Side-chain swaps in a nanobody against a Neglectibacter DUF6483 family protein

Target, the DUF6483 family protein: MNGLLTEDYIIRMIHDMVRLLSKILGKQYEQPYGTYEASEIKHSSGLGFPECLYQLADQGEIGRAEDMLFEELDFSDIENLSIALNFYTYLNTFSDDRLEACSFSRDEVLDGLRDCAEEFGVDTALLDAFHD

Starting nanobody, numbered sequentially along its chain: QVQLQESGGGLVQAGGSLRLSCAASGTILSTYGTGWYRQAPGKERELVAGIFIKGSTYYADSVKSRFTISRDNAKNTVYLQMNSLKPEDTAVYYCAAFKLSGSEPQYWGQGTQVTVSS

Predicted starting complex, target first:
Amino acid sequence: MNGLLTEDYIIRMIHDMVRLLSKILGKQYEQPYGTYEASEIKHSSGLGFPECLYQLADQGEIGRAEDMLFEELDFSDIENLSIALNFYTYLNTFSDDRLEACSFSRDEVLDGLRDCAEEFGVDTALLDAFHD
Amino acid sequence: QVQLQESGGGLVQAGGSLRLSCAASGTILSTYGTGWYRQAPGKERELVAGIFIKGSTYYADSVKSRFTISRDNAKNTVYLQMNSLKPEDTAVYYCAAFKLSGSEPQYWGQGTQVTVSS
Repeated sequence: MNGLLTEDYIIRMIHDMVRLLSKILGKQYEQPYGTYEASEIKHSSGLGFPECLYQLADQGEIGRAEDMLFEELDFSDIENLSIALNFYTYLNTFSDDRLEACSFSRDEVLDGLRDCAEEFGVDTALLDAFHD
Repeated sequence: QVQLQESGGGLVQAGGSLRLSCAASGTILSTYGTGWYRQAPGKERELVAGIFIKGSTYYADSVKSRFTISRDNAKNTVYLQMNSLKPEDTAVYYCAAFKLSGSEPQYWGQGTQVTVSS
């Protein structure tokens, strides 16, 4: 009933968190040539680890994809953050009905992204802006 | 300096089994994820199964429950056990190694032909 309006708000929070984290990632590397952009999702050949995550999500195994992400990422290597950002941005394109059919939810997308950023050492004060 | 060599391909009747081996040189299995890919005539190369540094595994829908990827780090070898083979499994199978963040594998083997007759 009111889920669409609530979902739009949380969708924007996830998008805004991805944008914040992308800027933090770019600032941390002091890159002379560019920044990370969420728009690069699924532009690759589709033959590596990120594609495995997307394929699992497409198959309805979102929880397993998330478990694999947290198991395999090297949280001491900030470059791995981009894998997480792309994965959660991809999940954020799913409708709430599609997420629920996969035994997942929009709230879990937000929570997973927040938890992942915390594992990389992002200041929790910055992440607290993206609650509820 | 990094080399991957596949073996175990061949001709098999539908319903049969094959086991592919990928011998890796150096520290590749402790440094990279490893996967089996296949390319059928006229088709794009696709990821069939992967095994990542910490042991997570992935299978394409088309091979789930029929194929099993495994790794023996002591022998620097990755295996693909293929059961209940179908004619559509016919392809050149490649072993490859990839960085976690990479969009495609950094190192490829030469490939081994698998042909499944009906």

All structures here are computed, and every outcome is a prediction from a modeled interface, not a measurement.

1. Problem: The starting nanobody is the first baseline. Its CDR2 residue Lys54 lies against target Glu71 and Glu72, with a backbone hydrogen bond to Glu72. What does Lys54Leu do? Solution: It is predicted to weaken binding. Leucine keeps the Glu72 contacts but loses Glu71, and lysine's positive charge probably suits this acidic patch better.

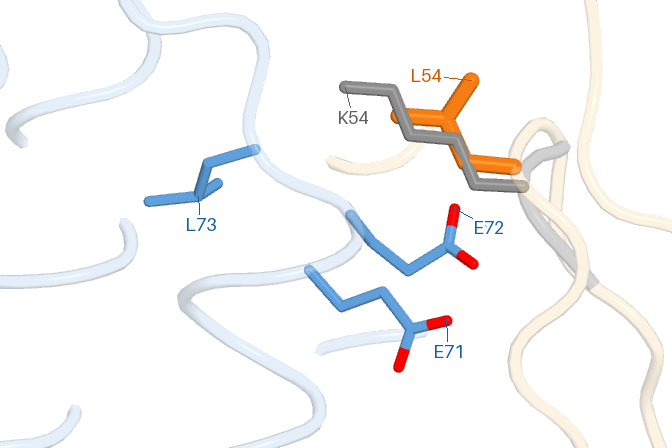
Lys54Leu beside target Glu71, Glu72 and Leu73, with the old side chain gray, the new one orange and target residues blue. Dashes in these pictures mark polar contacts in a single prediction; some don't hold up in repeat predictions, and the text doesn't count them.

2. Problem: Phe52 in CDR2 nestles among target Phe49, Cys52, Met68 and Glu72. How does Phe52Val fare? Solution: The predicted loss is large. Valine misses target Cys52, and binder Gly55 and Ser56 lose backbone bonds to Glu72. Despite new hydrogen bonds elsewhere, the short side chain seems to underfill the site.

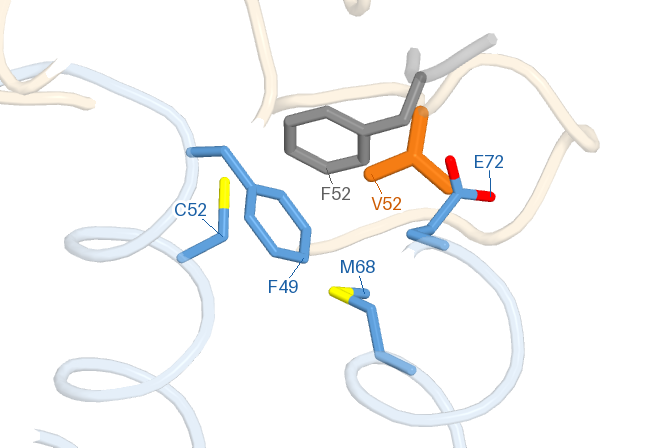
Phe52Val with target Phe49, Cys52, Met68 and Glu72.

3. Problem: What if Phe52Tyr adds a hydroxyl to the ring in that same site? Solution: The swap is computed to be unfavorable. Tyrosine touches the same residues, so contacts do not explain the result, though burying a polar group may be costly.

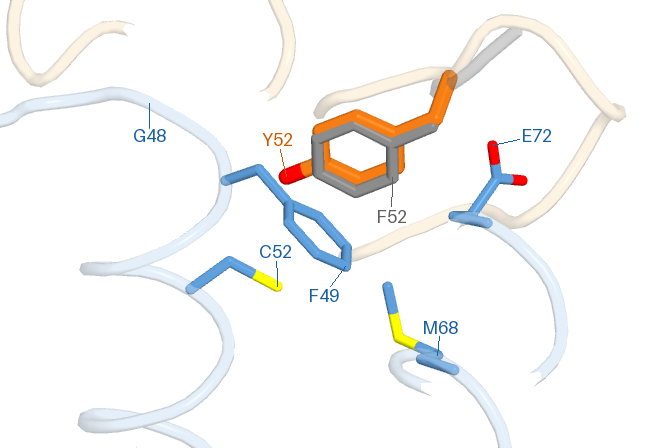
Phe52Tyr with target Gly48, Phe49, Cys52, Met68 and Glu72.

4. Problem: Binder Ser56 touches target Met68 and hydrogen-bonds to Glu71 and Glu72, the glutamates beside Lys54. Glu104 in CDR3 grazes target Leu47. What follows from Lys54Gly, Ser56Leu and Glu104Asp together? Solution: This mutant is far inferior by the score and cannot be placed reliably on the target. Removing polar partners of the glutamates may contribute, but no swap is isolated.

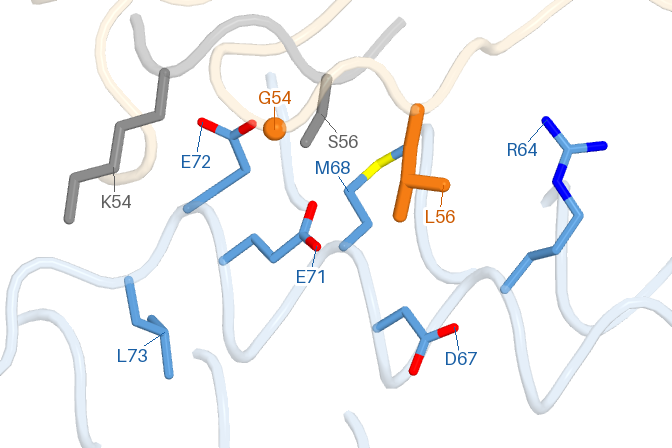
Ser56Leu and Lys54Gly near target Met68, Glu71 and Glu72.

5. Problem: Tyr58 in CDR2 rests on Cys52, Gln55 and Leu56 of a target helix. What is the effect of Tyr58Val? Solution: It brings a predicted loss. Valine retains only Cys52, apparently being too short to span this helical face.

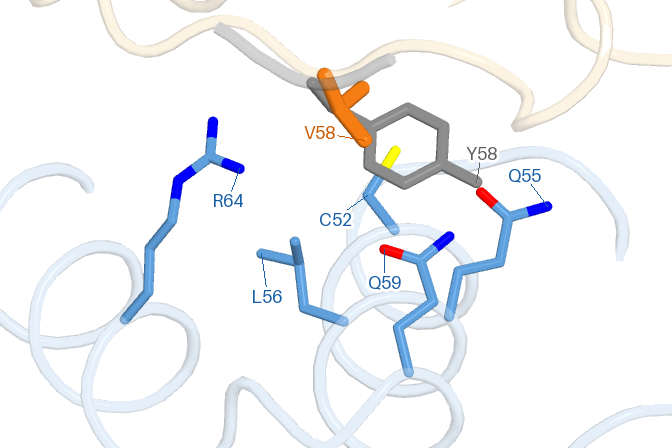
Tyr58Val with target Cys52, Gln55 and Leu56.

6. Problem: The backbone of CDR2 Thr57 hydrogen-bonds to target Arg64. How does Thr57Asn compare? Solution: Predicted binding is about the same, and the baseline stays. The bond disappears and asparagine only brushes target Met68, suggesting that this bond contributes little.

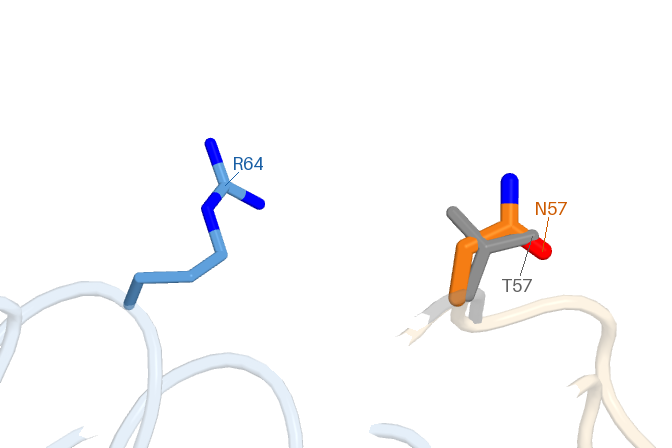
Thr57Asn beside target Arg64.

7. Problem: Binder Lys54 and Ser56 engage target Glu71 and Glu72, while CDR3 Ser103 pairs backbone to backbone with target Leu47. What do Lys54Met, Ser56Tyr and Ser103Asn do? Solution: They are predicted to weaken binding greatly. The nanobody shifts, Tyr56 keeps only target Met68, and binder Asn103 and Tyr37 lack the earlier bonds to Leu47. Bulk at position 56 may displace the loop, although any of the swaps could be responsible.

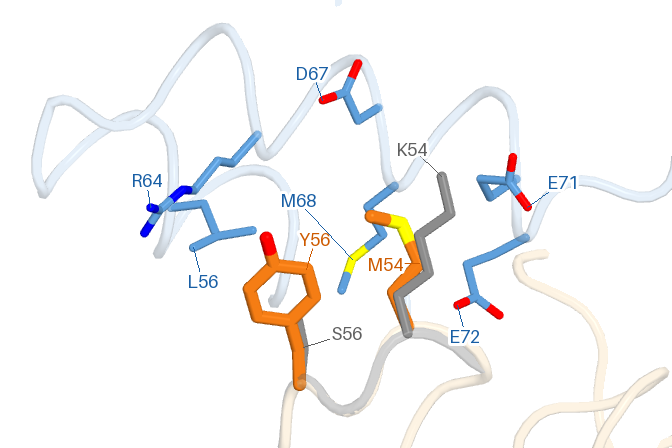
Ser56Tyr and Lys54Met near target Met68, Glu71 and Glu72, with the old binder overlaid on the new pose.

8. Problem: Binder Phe52 sits by target Phe49 and Met68, Lys54 bonds to target Glu72, and CDR3 Ser101 touches target Ile83. How do Phe52Leu, Lys54Pro and Ser101Pro fare? Solution: The combination is computed to be highly unfavorable, with no dependable binding geometry. Proline lacks a backbone NH to offer Glu72, which is one possible cause among several.

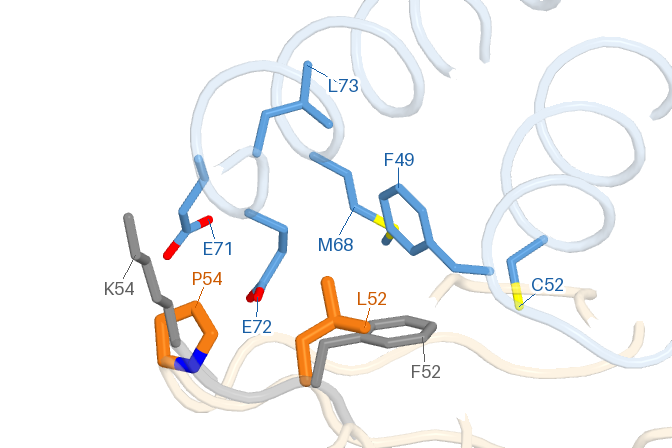
Lys54Pro and Phe52Leu, overlaid on the earlier pose, near target Phe49, Met68 and Glu72.

9. Problem: Binder Phe52 and Ser56 both meet target Met68 and Glu72, and Thr57 bonds to target Arg64. What comes of Phe52Leu, Ser56Lys and Thr57Pro? Solution: A large predicted loss results, and the nanobody's placement is uncertain. Changing packing, charge and backbone freedom together may disrupt CDR2.

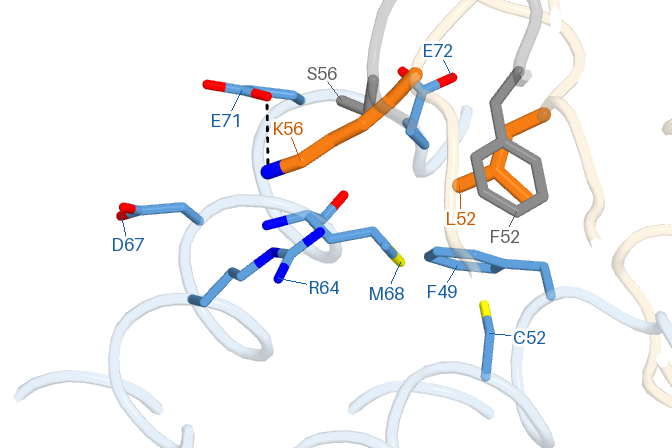
Ser56Lys and Phe52Leu near target Phe49, Arg64, Met68 and Glu72.

10. Problem: Phe52Met replaces the ring contacting target Phe49, Cys52, Met68 and Glu72 with a flexible chain. What happens? Solution: The mutant is level by the score and is not kept. Methionine loses Met68, but binder Lys54, Tyr59 and Phe98 gain contacts. A long nonpolar chain seems an adequate substitute for the ring.

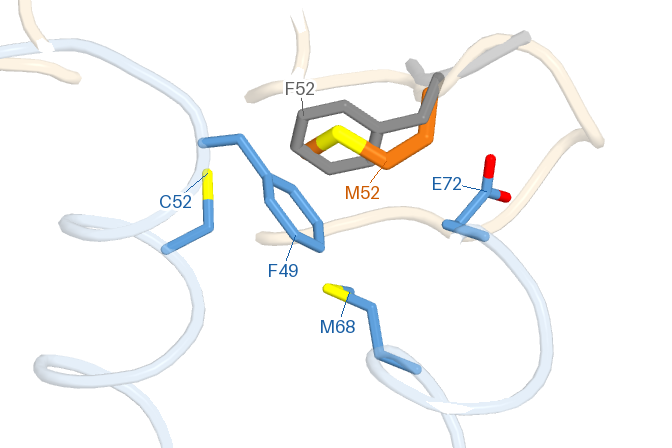
Phe52Met with target Phe49, Cys52, Met68 and Glu72.

11. Problem: Binder Tyr58 covers target Cys52, Gln55 and Leu56. In CDR3, Leu100 meets target Phe49, Glu72, Leu73 and Ile83, and Glu104 skims target Leu47. What do Tyr58Phe, Leu100Val and Glu104Trp yield? Solution: They give a predicted gain, and all three enter the baseline. Phe58 keeps the helix contacts, Val100 gives up Ile83, and Trp104 lies against target Gly46 and Leu47. Binder Tyr59 and Ser103 add backbone bonds to target Gln59 and Gly48, respectively. Better coverage of the target loop may help, but no single swap can be credited.

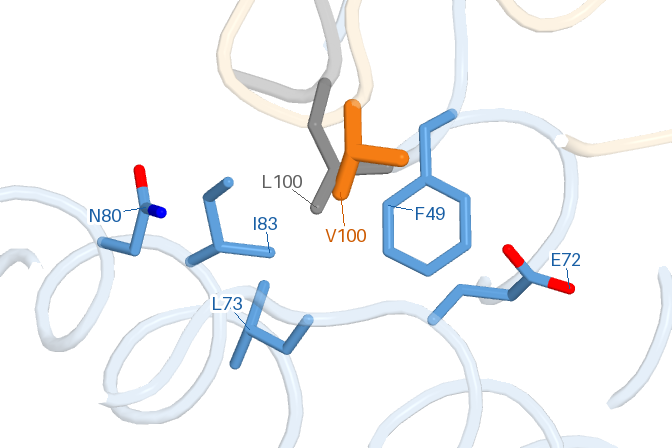
Leu100Val with target Phe49, Glu72, Leu73 and Ile83.

12. Problem: Ile53 in CDR2 makes a backbone hydrogen bond to target Glu72. What does Ile53Pro do? Solution: It is predicted to strengthen binding and is carried forward. Proline hardly contacts Glu72, and binder Ser56 loses its bond to target Glu71, so the contacts offer no explanation. Proline may instead hold the loop in a suitable shape.

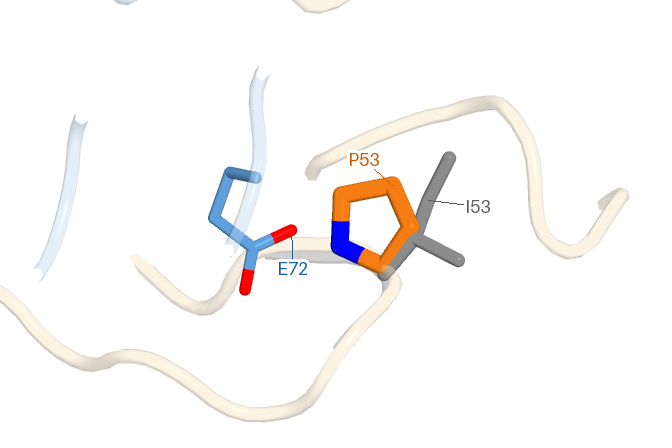
Ile53Pro beside target Glu72.

13. Problem: Gln106 in CDR3 has no persistent contact with the target. How does Gln106Lys compare? Solution: The swap is computed to be neutral, so glutamine stays. Lysine also finds no lasting partner, and its charge is probably too distant to matter.

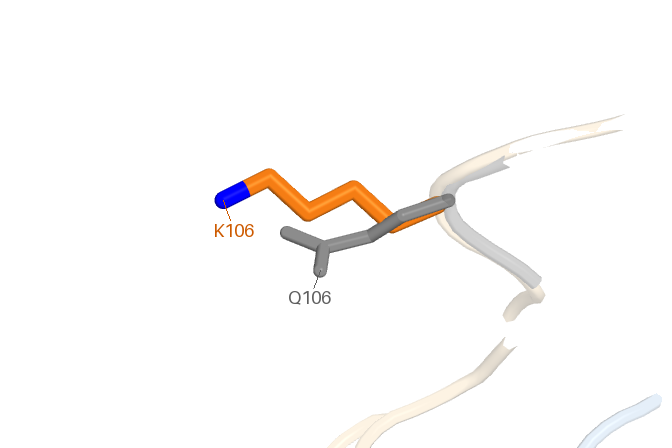
Gln106Lys, with no target residue near enough to draw.

14. Problem: Binder Ser103 hydrogen-bonds through its backbone to that of target Leu47 and Gly48. What follows from Ser103Tyr? Solution: Predicted binding hardly moves, and serine remains. Tyrosine preserves those bonds, touches target Ser45, Pro50 and Ile83, and hydrogen-bonds to target Asn86. The cost of desolvating and ordering it may offset these additions.

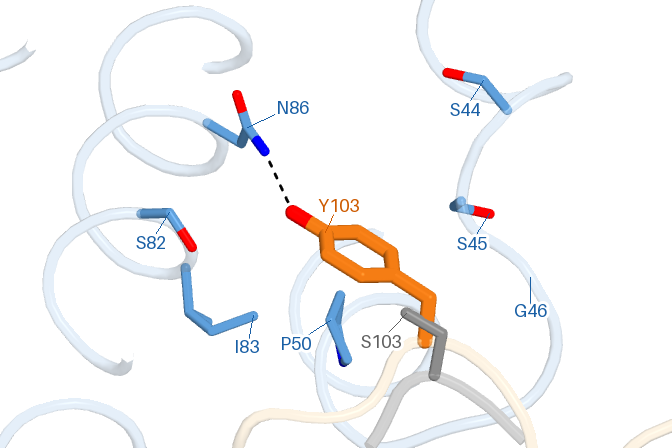
Ser103Tyr with target Ser45, Pro50, Ile83 and Asn86.

15. Problem: Phe98 in CDR3 makes only glancing contact with target Phe49. How does Phe98Met fare? Solution: This mutant is superior by the score and becomes the baseline. Methionine settles against target Gly48, perhaps because a flexible chain can approach the loop more closely than a rigid ring.

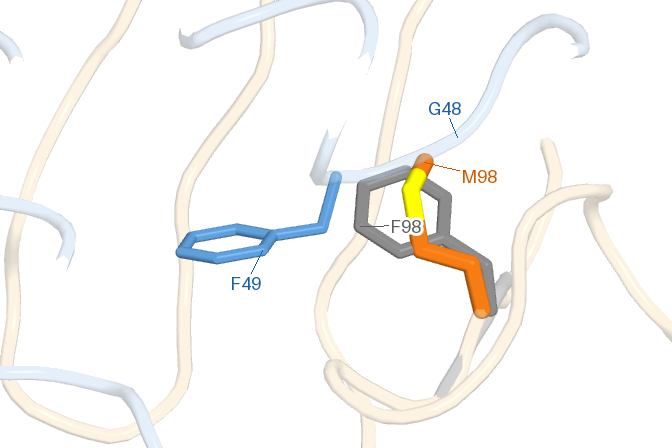
Phe98Met with target Gly48 and Phe49.

16. Problem: The backbone of CDR2 Tyr59 bonds to target Gln59. What is the effect of Tyr59Met? Solution: There is no clear predicted change, and the baseline stands. The bond survives, consistent with an interaction that depends little on the side chain.

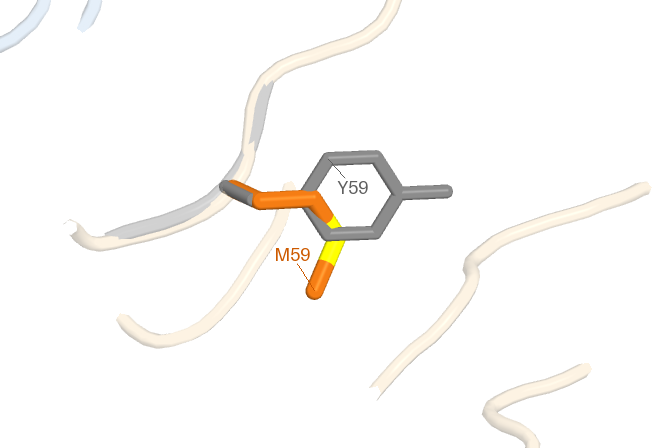
Tyr59Met, with no target residue close enough to show.

17. Problem: Binder Phe58 lies across target Cys52, Gln55 and Leu56. What does Phe58Leu do? Solution: It is computed to be unfavorable. Leucine picks up target Met68 but, like valine earlier, misses Gln55. A broad aromatic face probably fits this helix better.

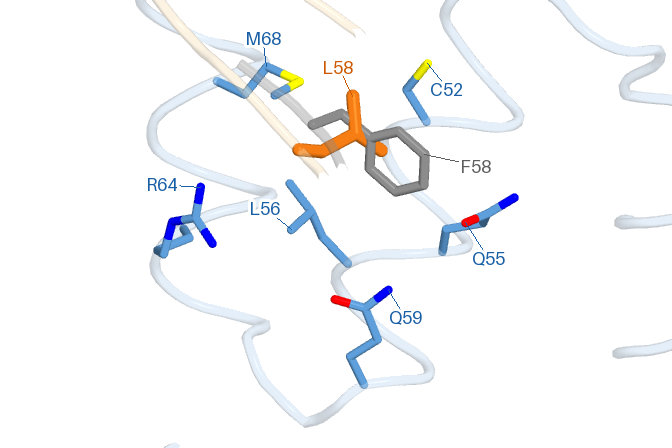
Phe58Leu with target Cys52, Gln55, Leu56 and Met68.

18. Problem: Binder Ser56 touches target Met68 and bonds to target Glu72 through both backbone and side chain. What comes of Ser56Ile? Solution: The result is a predicted loss. Isoleucine keeps the backbone bond and touches target Glu71, which binder Lys54 no longer reaches. Losing the hydroxyl's bond to Glu72 is a likely cause.

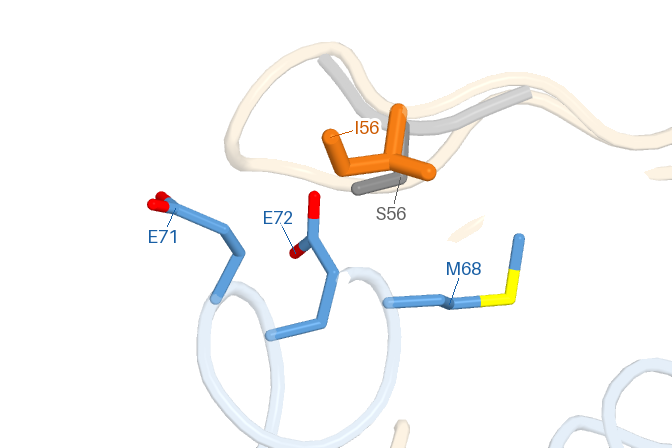
Ser56Ile with target Met68, Glu71 and Glu72.

The best design carries Ile53Pro, Tyr58Phe, Phe98Met, Leu100Val and Glu104Trp, for a large predicted gain over the start and a confidently modeled interface.

Final nanobody: QVQLQESGGGLVQAGGSLRLSCAASGTILSTYGTGWYRQAPGKERELVAGIFPKGSTFYADSVKSRFTISRDNAKNTVYLQMNSLKPEDTAVYYCAAMKVSGSWPQYWGQGTQVTVSS

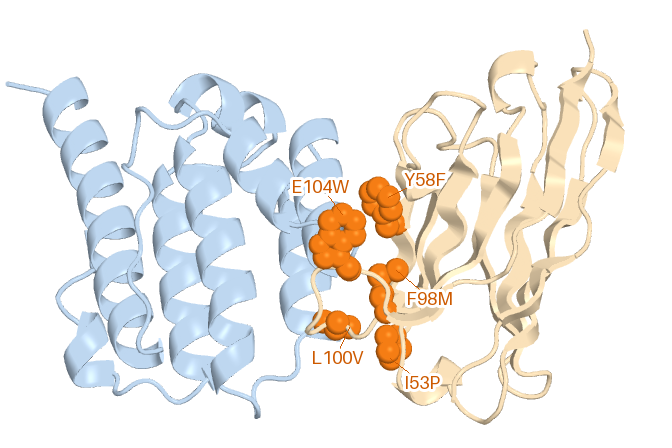
The final complex, with the target pale blue, the binder pale orange and side chains that differ from the start as orange spheres.

Against this target, the predictions favor a CDR2 that surrounds target Glu72 with hydrogen bonds from binder Lys54, Gly55 and Ser56, preceded by proline at 53. On the neighboring helical surface, they favor phenylalanine or methionine at binder position 52 and an aromatic ring at 58.

In CDR3 they favor methionine at 98 and, as tested together with Phe58, valine at 100 and tryptophan at 104. Position 103 pairs with the target loop through its backbone, with either serine or tyrosine. The framework contributes too, with Tyr37 on target Leu47 and Lys64 in a salt bridge with target Glu61.

The predictions argue against valine or tyrosine at binder position 52, leucine at 54, bulky replacements for Ser56, and smaller aliphatic residues at 58. Extra contacts alone do not assure a predicted gain.